# Designing a minibinder against a CopG family transcriptional regulator

A lone arginine stands out at this site: it is the only positively charged residue on a target surface otherwise rich in aspartate and glutamate. The target is a CopG family transcriptional regulator from Pseudomonadota, and the binder is a 91-residue minibinder. The structures are computed models, and every effect on binding described here comes from a computed interface score, not an experiment.

Target sequence: MKASDLVSIWEAPDNSRLTPKQFSLRLPVHVAAQLSALCEMYPNKTRTEIIGDLLTAALDQLQSSFPTVKGRFVDEFYDHESSEGVKFFEDKGPTNKFRELSNKHFESLEKELGNESPAPLFSSENVVVEEREK

Starting binder sequence: SKNKLIIYSPIPAMKDFKRLFERVKEEIKGLSEDEQLELILEEYIEFFRRSFTEEEKEFIRKNRSILKQRLKKLQRRAVEEKGEEYELISN

Predicted complex (target, then binder):
Amino acid sequence: MKASDLVSIWEAPDNSRLTPKQFSLRLPVHVAAQLSALCEMYPNKTRTEIIGDLLTAALDQLQSSFPTVKGRFVDEFYDHESSEGVKFFEDKGPTNKFRELSNKHFESLEKELGNESPAPLFSSENVVVEEREK
Amino acid sequence: SKNKLIIYSPIPAMKDFKRLFERVKEEIKGLSEDEQLELILEEYIEFFRRSFTEEEKEFIRKNRSILKQRLKKLQRRAVEEKGEEYELISN
């Protein structure tokens, strides 16, 4: 690993950093019981790490469930393997809004942690890609 | 023709291009245009690697040529707006 590779890693968003303020919740009893079981089964992980990992996985899955809504044509590119164009459209669905708001809140939280110029959590443009069915 | 497959995916934006270009501008010196675009694309992928979904990673893997075409269009726009500092060196 080169030193320059470390700089890229350090400047990329760090998904393991914790907020400066505590986030407090009361949970359904069955969820709390299962979390307690996991903490007992995996004592090398903190409760915060286990909950954070589960929520991260759930948020990733939630994004996959958002409907994709094709909007205005953006661009077209040639696909060498299919010999057909690949078309890009705006996404009018909730994913773009979710990621936009996520980037806004991420920036705010990173600034509270002392990062004056935080990189965004998500890429700033997202599209609907139209390809030929396989 | 067959049914069309609809995929959601991130693509590099102008803001992404400018950020990534600044990070690699010394490293792209002396490379061919294709090598420069490839390096910029690799920086984009690495920079957002932890936020891509598995579906998005697969799209990026399959469509590197298309994403390089996107970066070339962004580079051209950046040169038009901000001048020579974003020019790629051609062989």

The arginine is target Arg99, on a helix. Beside it runs a target strand, residues 126 to 131, whose backbone pairs with the binder's first strand. Two greasy patches complete the site: Phe77, Val86 and Phe88 on neighbouring strands, and the loop from Ala119 to Phe122. The starting design is the first parent, and each step below changes the parent of that moment.

## Step 1: Tyr44Lys

Tyr44 sits on the binder's second helix, where it hydrogen-bonds to target Ser123 and rests against it.

After Tyr44Lys, the binder is predicted to hold on to the target about as tightly as the parent does, so the parent stays.

Lys44 makes only slight contact with Ser123, and the modelled pose shifts. Binder Arg19 and Arg70 gain contacts with Pro118 and Phe88, while Asn3 and Leu5 lose backbone hydrogen bonds to the target and Tyr8 loses one to Asn126. These gains and losses may roughly cancel.

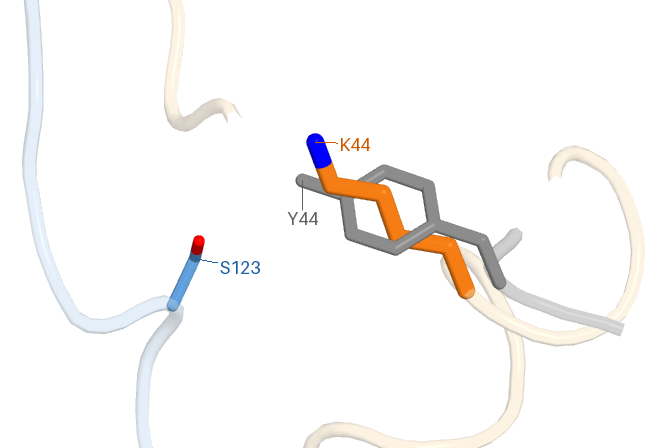
Tyr44Lys near target Ser123, with the old side chain in gray, the new one in orange and the target in blue. Only one of the repeated predictions is pictured each time, with dashes for its possible hydrogen bonds; only those that persist from model to model count as bonds in the text.

## Step 2: Ser51Gly

Ser51, also on the second helix, hydrogen-bonds to the backbone of target Leu121 and touches Leu121 and Phe122.

With Ser51Gly installed, the model expects a superior binder, and this mutation is carried forward.

Gly51 has no side chain to make those contacts and only grazes the loop. Elsewhere, binder Thr53 now meets target Gln63, and Lys73 bonds to the backbone of Glu76 but no longer rests on Asp75. Phe48 loses Leu121. The contacts do not clearly explain the gain.

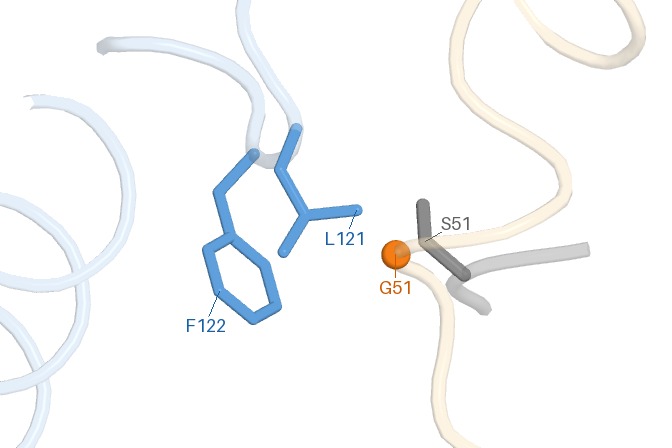
Ser51Gly beside target Leu121 and Phe122.

## Step 3: Ser65Asn

Ser65 lies on the binder's fourth helix and has no steady contact with the target.

The predicted affinity of the Ser65Asn variant, set against the parent, comes out even. The parent is kept.

Asn65 reaches target Glu81 with a hydrogen bond, and binder Lys2 now rests against Glu133. A single added polar contact may simply be worth little here.

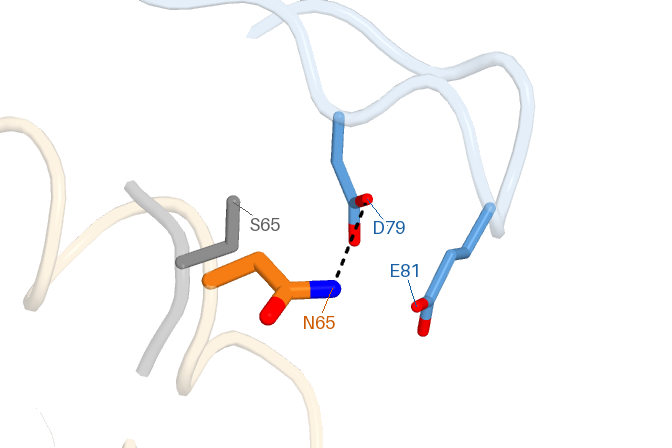
Ser65Asn near target Asp79 and Glu81.

## Step 4: Phe48Pro

Phe48 is on the second helix, its ring lying against target Pro120, Phe122 and Ser123.

After Phe48Pro, the binder is predicted to hold on more loosely than the parent does, and the mutation is dropped.

Pro48 keeps only Phe122. The pose shifts, binder Asp16 and Tyr44 lose their hydrogen bonds to Ser123, and Thr53 lets go of Gln63. The likely reason is that proline, small and without an aromatic ring, covers this patch poorly.

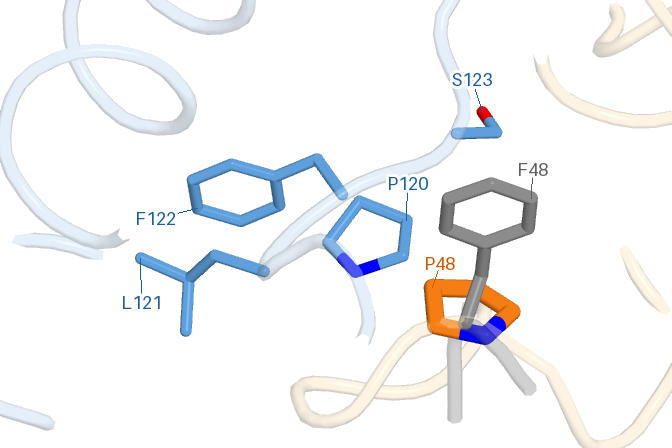
Phe48Pro against target Pro120, Leu121, Phe122 and Ser123.

## Step 5: Glu56Ser

Glu56, on the binder's third helix, forms a salt bridge with target Arg99.

With Glu56Ser installed, the model expects a far inferior binder. The parent stands.

The model settles on no reliable pose, so there are no new contacts to read. Serine carries no charge, so it cannot replace the salt bridge, which probably accounts for at least part of the loss.

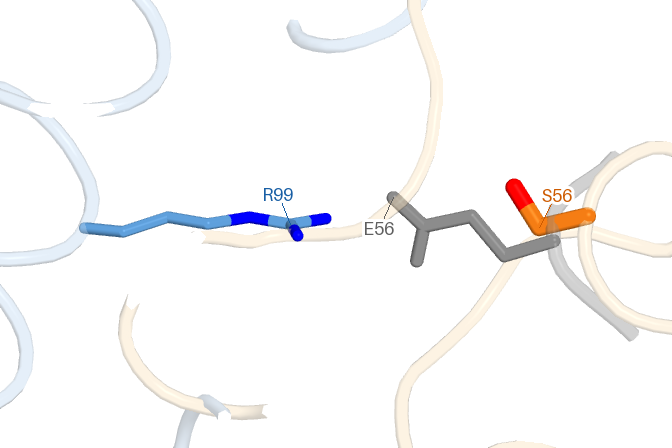
Glu56Ser near target Arg99, with the variant laid onto the earlier design's pose.

## Step 6: Ile11Val

Ile11 follows the first strand. Its side chain nestles among target Phe88, Glu125 and Val127, while its backbone hydrogen-bonds to Ser123 and Glu125.

The predicted affinity of the Ile11Val variant comes out level with the parent's, and the parent is unchanged.

Val11 keeps all three side-chain neighbours and the backbone bond with Glu125, though not the one to Ser123. Binder Arg19 and Arg50 gain contact with Pro120 and Pro13. Valine is nearly as large as isoleucine and just as nonpolar, which plausibly explains the tie.

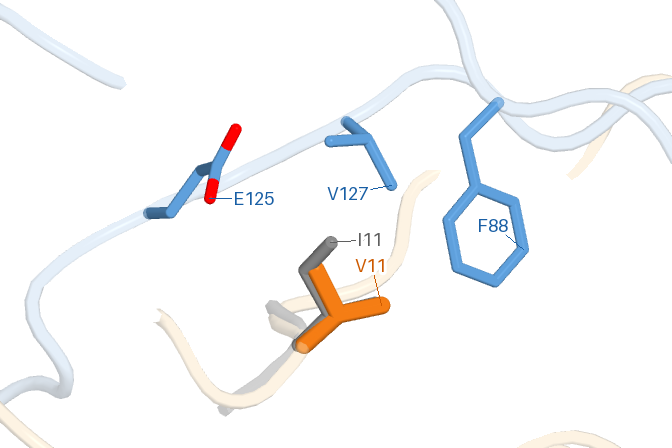
Ile11Val among target Phe88, Glu125 and Val127.

## Step 7: Phe48Arg

This step returns to Phe48 and its contacts with target Pro120, Phe122 and Ser123, now replacing the ring with a long, charged side chain.

After Phe48Arg, the binder is predicted to hold on far more loosely than the parent does. The mutation is not kept.

No trustworthy pose emerges, so the contacts of Arg48 are unknown. A positive charge is probably a poor match for a patch built largely from proline and phenylalanine.

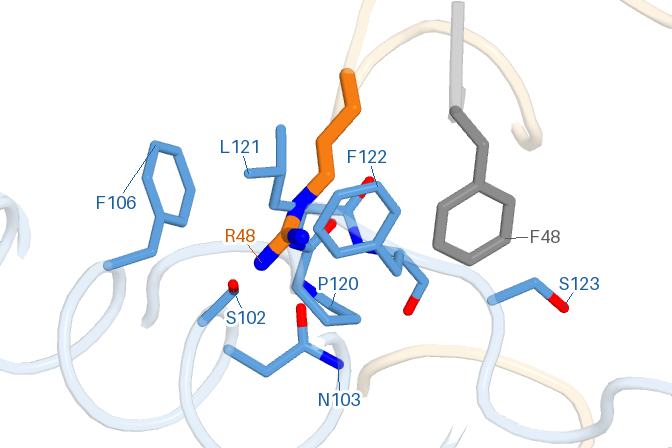
Phe48Arg near target Ser102, Asn103, Phe106 and Pro120 to Ser123, with the variant laid onto the earlier design's pose.

## Step 8: Glu56Ile

Here Glu56, the salt-bridge partner of target Arg99, gives way to a nonpolar residue.

With Glu56Ile installed, the model expects an inferior binder, and the parent remains.

Ile56 makes only marginal contact with Arg99. Like serine, it has no negative charge to offer the arginine, which fits the loss. The contacts do not show why this loss is smaller than that of Glu56Ser.

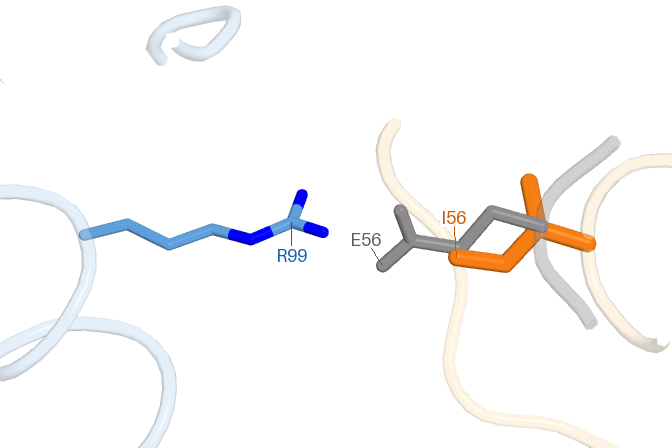
Glu56Ile near target Arg99.

## Step 9: Pro10Ser/Asn63Tyr

Pro10, on the first strand, lightly touches target Arg99, Ser123, Glu125 and Asn126. Asn63, in a loop after the third helix, has no steady target contact.

The predicted affinity of the Pro10Ser/Asn63Tyr variant comes out ahead of the parent's, and both mutations are carried forward.

Ser10 touches the same residues as lightly as before. Tyr63 lies against target Val86 and Glu131 and hydrogen-bonds to Glu131. Binder Lys62 gains a salt bridge with Glu131, Leu5 and Ile6 gain contact with Glu131 and Glu130, and Lys73 loses its bond to Glu76. Tyr63 brings the more visible new contacts, but the two mutations were not separated.

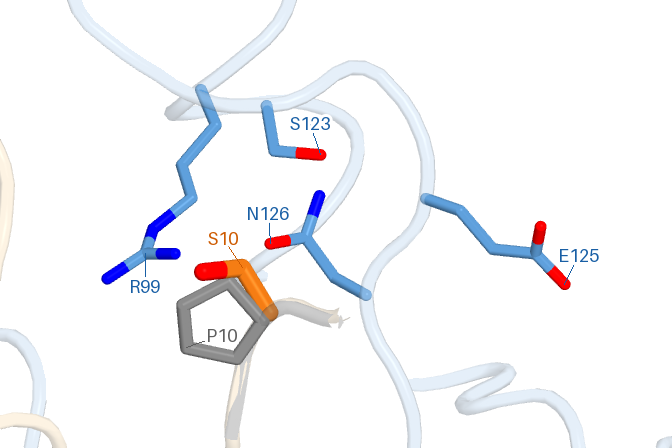
Pro10Ser near target Arg99, Ser123, Glu125 and Asn126.

## Step 10: Lys4Tyr

Lys4, in the loop before the first strand, forms a salt bridge with target Glu130.

After Lys4Tyr, the binder is predicted to grip the target about as tightly as the parent does. The parent is retained.

Tyr4 lies against target Glu130 and Arg132, while binder Tyr63 loses its packing on Glu131. The broader contact of the aromatic ring may make up for the lost charge pair.

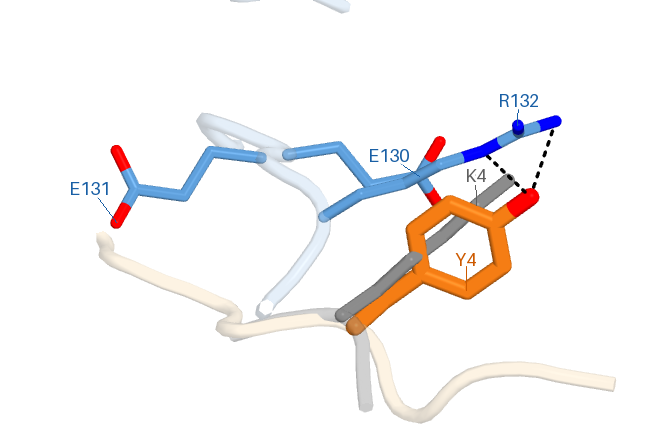
Lys4Tyr near target Glu130, Glu131 and Arg132.

## Step 11: Arg70Glu

Arg70, on the fourth helix, forms salt bridges with target Asp75 and Glu125 and lies over Phe77.

With Arg70Glu installed, the model expects a far inferior binder, so the parent stays.

There is no dependable pose to examine. Reversing the charge would set a glutamate against two target acids, and repulsion is the likely cause.

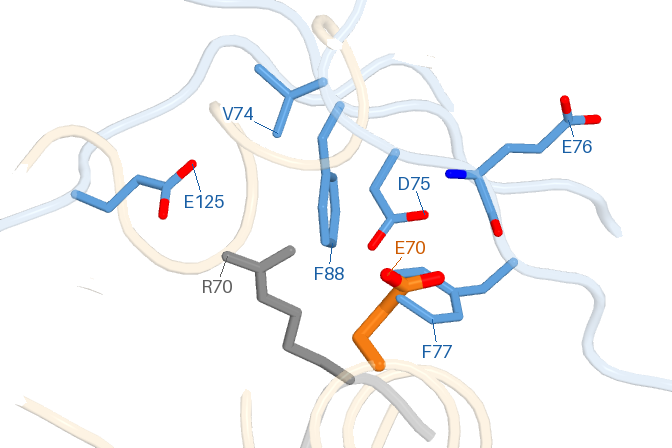
Arg70Glu near target Val74 to Phe77, Phe88 and Glu125, with the variant laid onto the earlier design's pose.

## Step 12: Ile11Glu/Glu55Asp

Ile11 still nestles among target Phe88, Glu125 and Val127, with backbone bonds to Ser123 and Glu125. Glu55, on the third helix, only brushes Ser64.

The predicted affinity of the Ile11Glu/Glu55Asp variant comes out far behind the parent's, and neither mutation is kept.

Glu11 has no steady target contact, and Asp55 brushes Ser64 just as Glu55 did. The pose shifts, Lys4 loses its salt bridge with Glu130, and Leu5 loses its contacts with Glu131. An acid at position 11 suits neither the greasy neighbours nor Glu125, though the pair was tested only together.

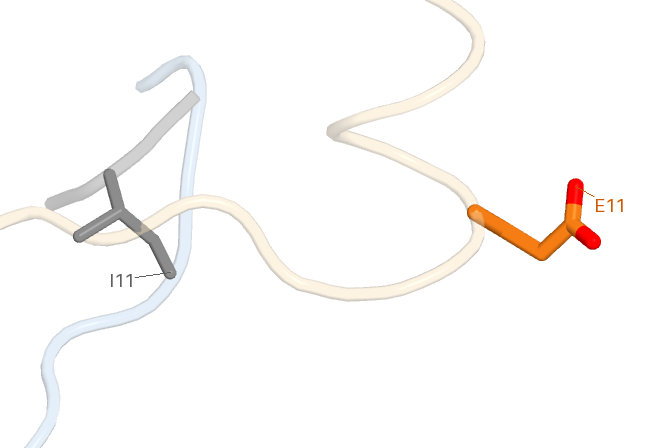
Ile11Glu, with the old binder laid onto the new pose and no target residue close enough to be drawn.

## Step 13: Lys2Tyr/Tyr8Arg/Tyr44Arg/Glu55Gln

Tyr8, on the first strand, is the best connected of these four: it lies against target Asp91, Thr95 and Asn126 and hydrogen-bonds to Asn126. Lys2, Tyr44 and Glu55 have only faint contact with Glu133, Ser123 and Ser64.

After Lys2Tyr/Tyr8Arg/Tyr44Arg/Glu55Gln, the binder is predicted to hold on far more loosely than the parent does. The parent is unchanged.

None of the four new residues has a reliable modelled position. Tyr8 had the most contact to lose, so it is a reasonable suspect, but the blame cannot be assigned.

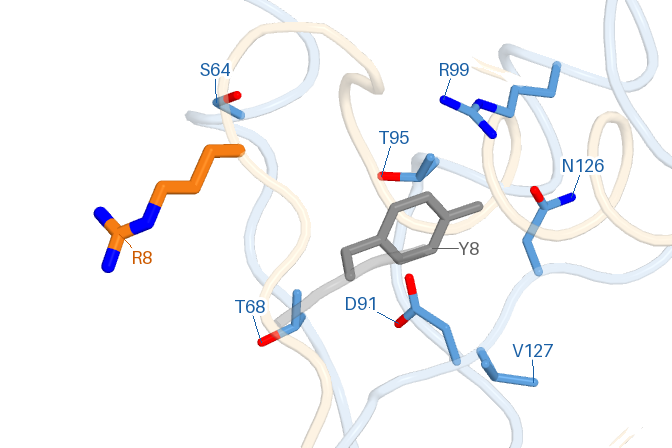
Tyr8Arg near target Ser64, Thr68, Asp91, Thr95, Arg99, Asn126 and Val127, with the variant laid onto the earlier design's pose.

## Step 14: Ile7Met

Ile7 is on the first strand, and in the parent its steady contact is a backbone-to-backbone hydrogen bond with target Val129.

With Ile7Met installed, the model expects a superior binder, and the mutation joins the parent.

Met7 keeps the backbone bond and also lays its side chain against Val129. Binder Tyr8 gains a hydrogen bond to Arg99. A long, flexible, nonpolar side chain probably suits the valine well.

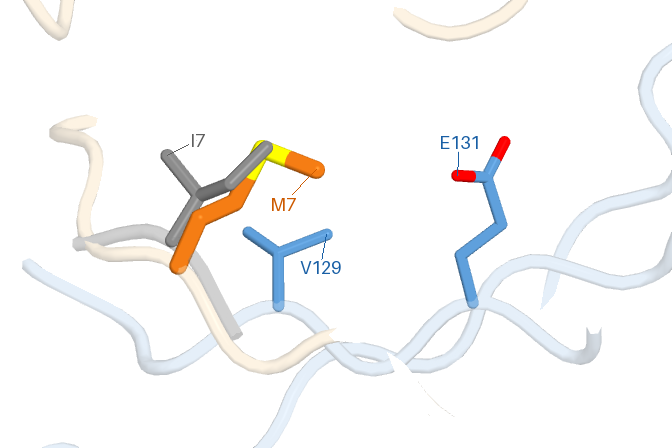
Ile7Met near target Val129 and Glu131.

## Step 15: Phe48Tyr/Glu56Asp/Lys62Arg/Ser65Asn

Phe48 covers target Pro120, Phe122 and Ser123; Glu56 pairs with Arg99; Lys62 pairs with Glu131; Ser65 has no steady contact.

The predicted affinity of the Phe48Tyr/Glu56Asp/Lys62Arg/Ser65Asn variant comes out ahead of the parent's, and all four mutations are carried forward.

Tyr48 and Asp56 keep the contacts of the residues they replace. Arg62 pairs with both Glu84 and Glu131, and Asn65 hydrogen-bonds to Asp79 and Glu81. Binder Ser10 now bonds to Arg99 and Asn126, as Tyr8 gives up its own bonds to them and meets Val127. The extra polar contacts to target acids may help, but no single mutation can be credited.

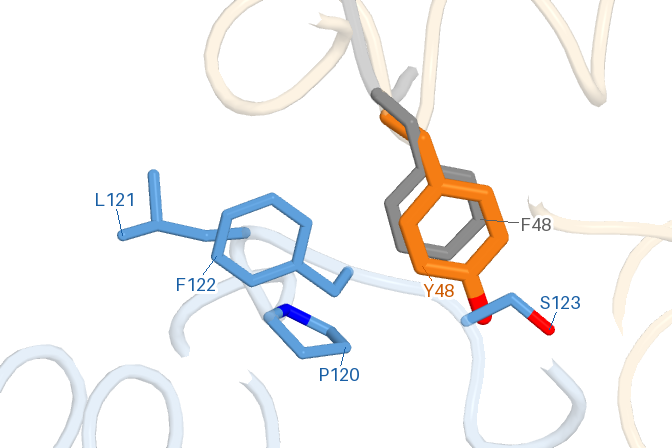
Phe48Tyr against target Pro120, Leu121, Phe122 and Ser123.

## Step 16: Tyr63His/Arg70Met

Tyr63 lies against target Glu84, Val86 and Glu131 and hydrogen-bonds to Glu131. Arg70 pairs with Asp75 and Glu125 and covers Phe77.

After Tyr63His/Arg70Met, the binder is predicted to hold on far more loosely than the parent does, and the parent stays.

His63 keeps Glu131 but loses Glu84 and Val86. Met70 keeps Phe77 and adds Phe88, yet both salt bridges are gone. Binder Arg62 also loses Glu84, and Asn65 its bond to Asp79. An uncharged methionine cannot answer the two acids, a likely part of the loss, although the mutations were not separated.

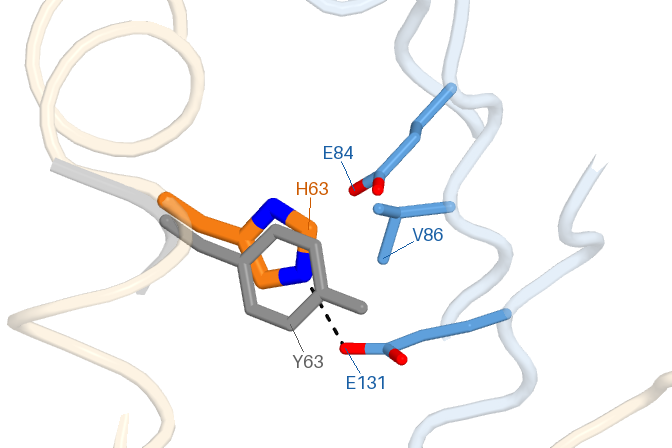
Tyr63His near target Glu84, Val86 and Glu131.

## The overall best design

The best design is the parent that emerged from step 15. It carries Ile7Met, Pro10Ser, Phe48Tyr, Ser51Gly, Glu56Asp, Lys62Arg, Asn63Tyr and Ser65Asn, and is predicted to bind far better than the starting design.

Final binder sequence: SKNKLIMYSSIPAMKDFKRLFERVKEEIKGLSEDEQLELILEEYIEFYRRGFTEEDKEFIRRYRNILKQRLKKLQRRAVEEKGEEYELISN

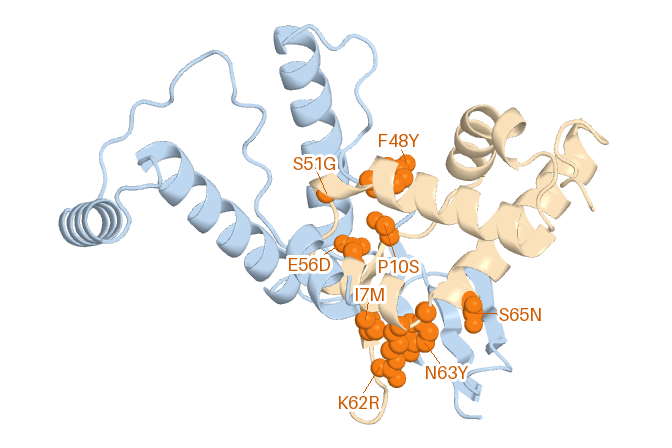
The whole final complex, with the target in pale blue, the binder in pale orange and the side chains that differ from the start as orange spheres.

## What this target wants from a binder

The predictions favor matching charge to charge. Position 56 needs an acid facing target Arg99: both uncharged replacements are predicted to weaken binding, while aspartate keeps the salt bridge within a favorable group. Position 70 needs arginine, between Asp75 and Glu125 and over Phe77; glutamate fares very badly alone, and methionine does so alongside a second mutation. A basic residue at 62 and asparagine at 65 also find target acids, though asparagine alone changes little.

Greasy spots want matching side chains. Position 48 calls for an aromatic ring over Pro120 and Phe122, with proline poor and arginine worse. Position 11 accepts isoleucine or valine, while glutamate appears only in a pair that fails badly. Methionine at 7 suits Val129. Tyrosines at 8 and 63 are well connected and worth keeping, though their roles were never isolated.

Other positions are more forgiving: 44 accepts lysine, 4 accepts tyrosine, and glycine at 51 is favored for reasons the contacts leave open. Above all, avoid placing acids against the target's acidic strands, charge on its greasy patches, or an uncharged residue opposite Arg99.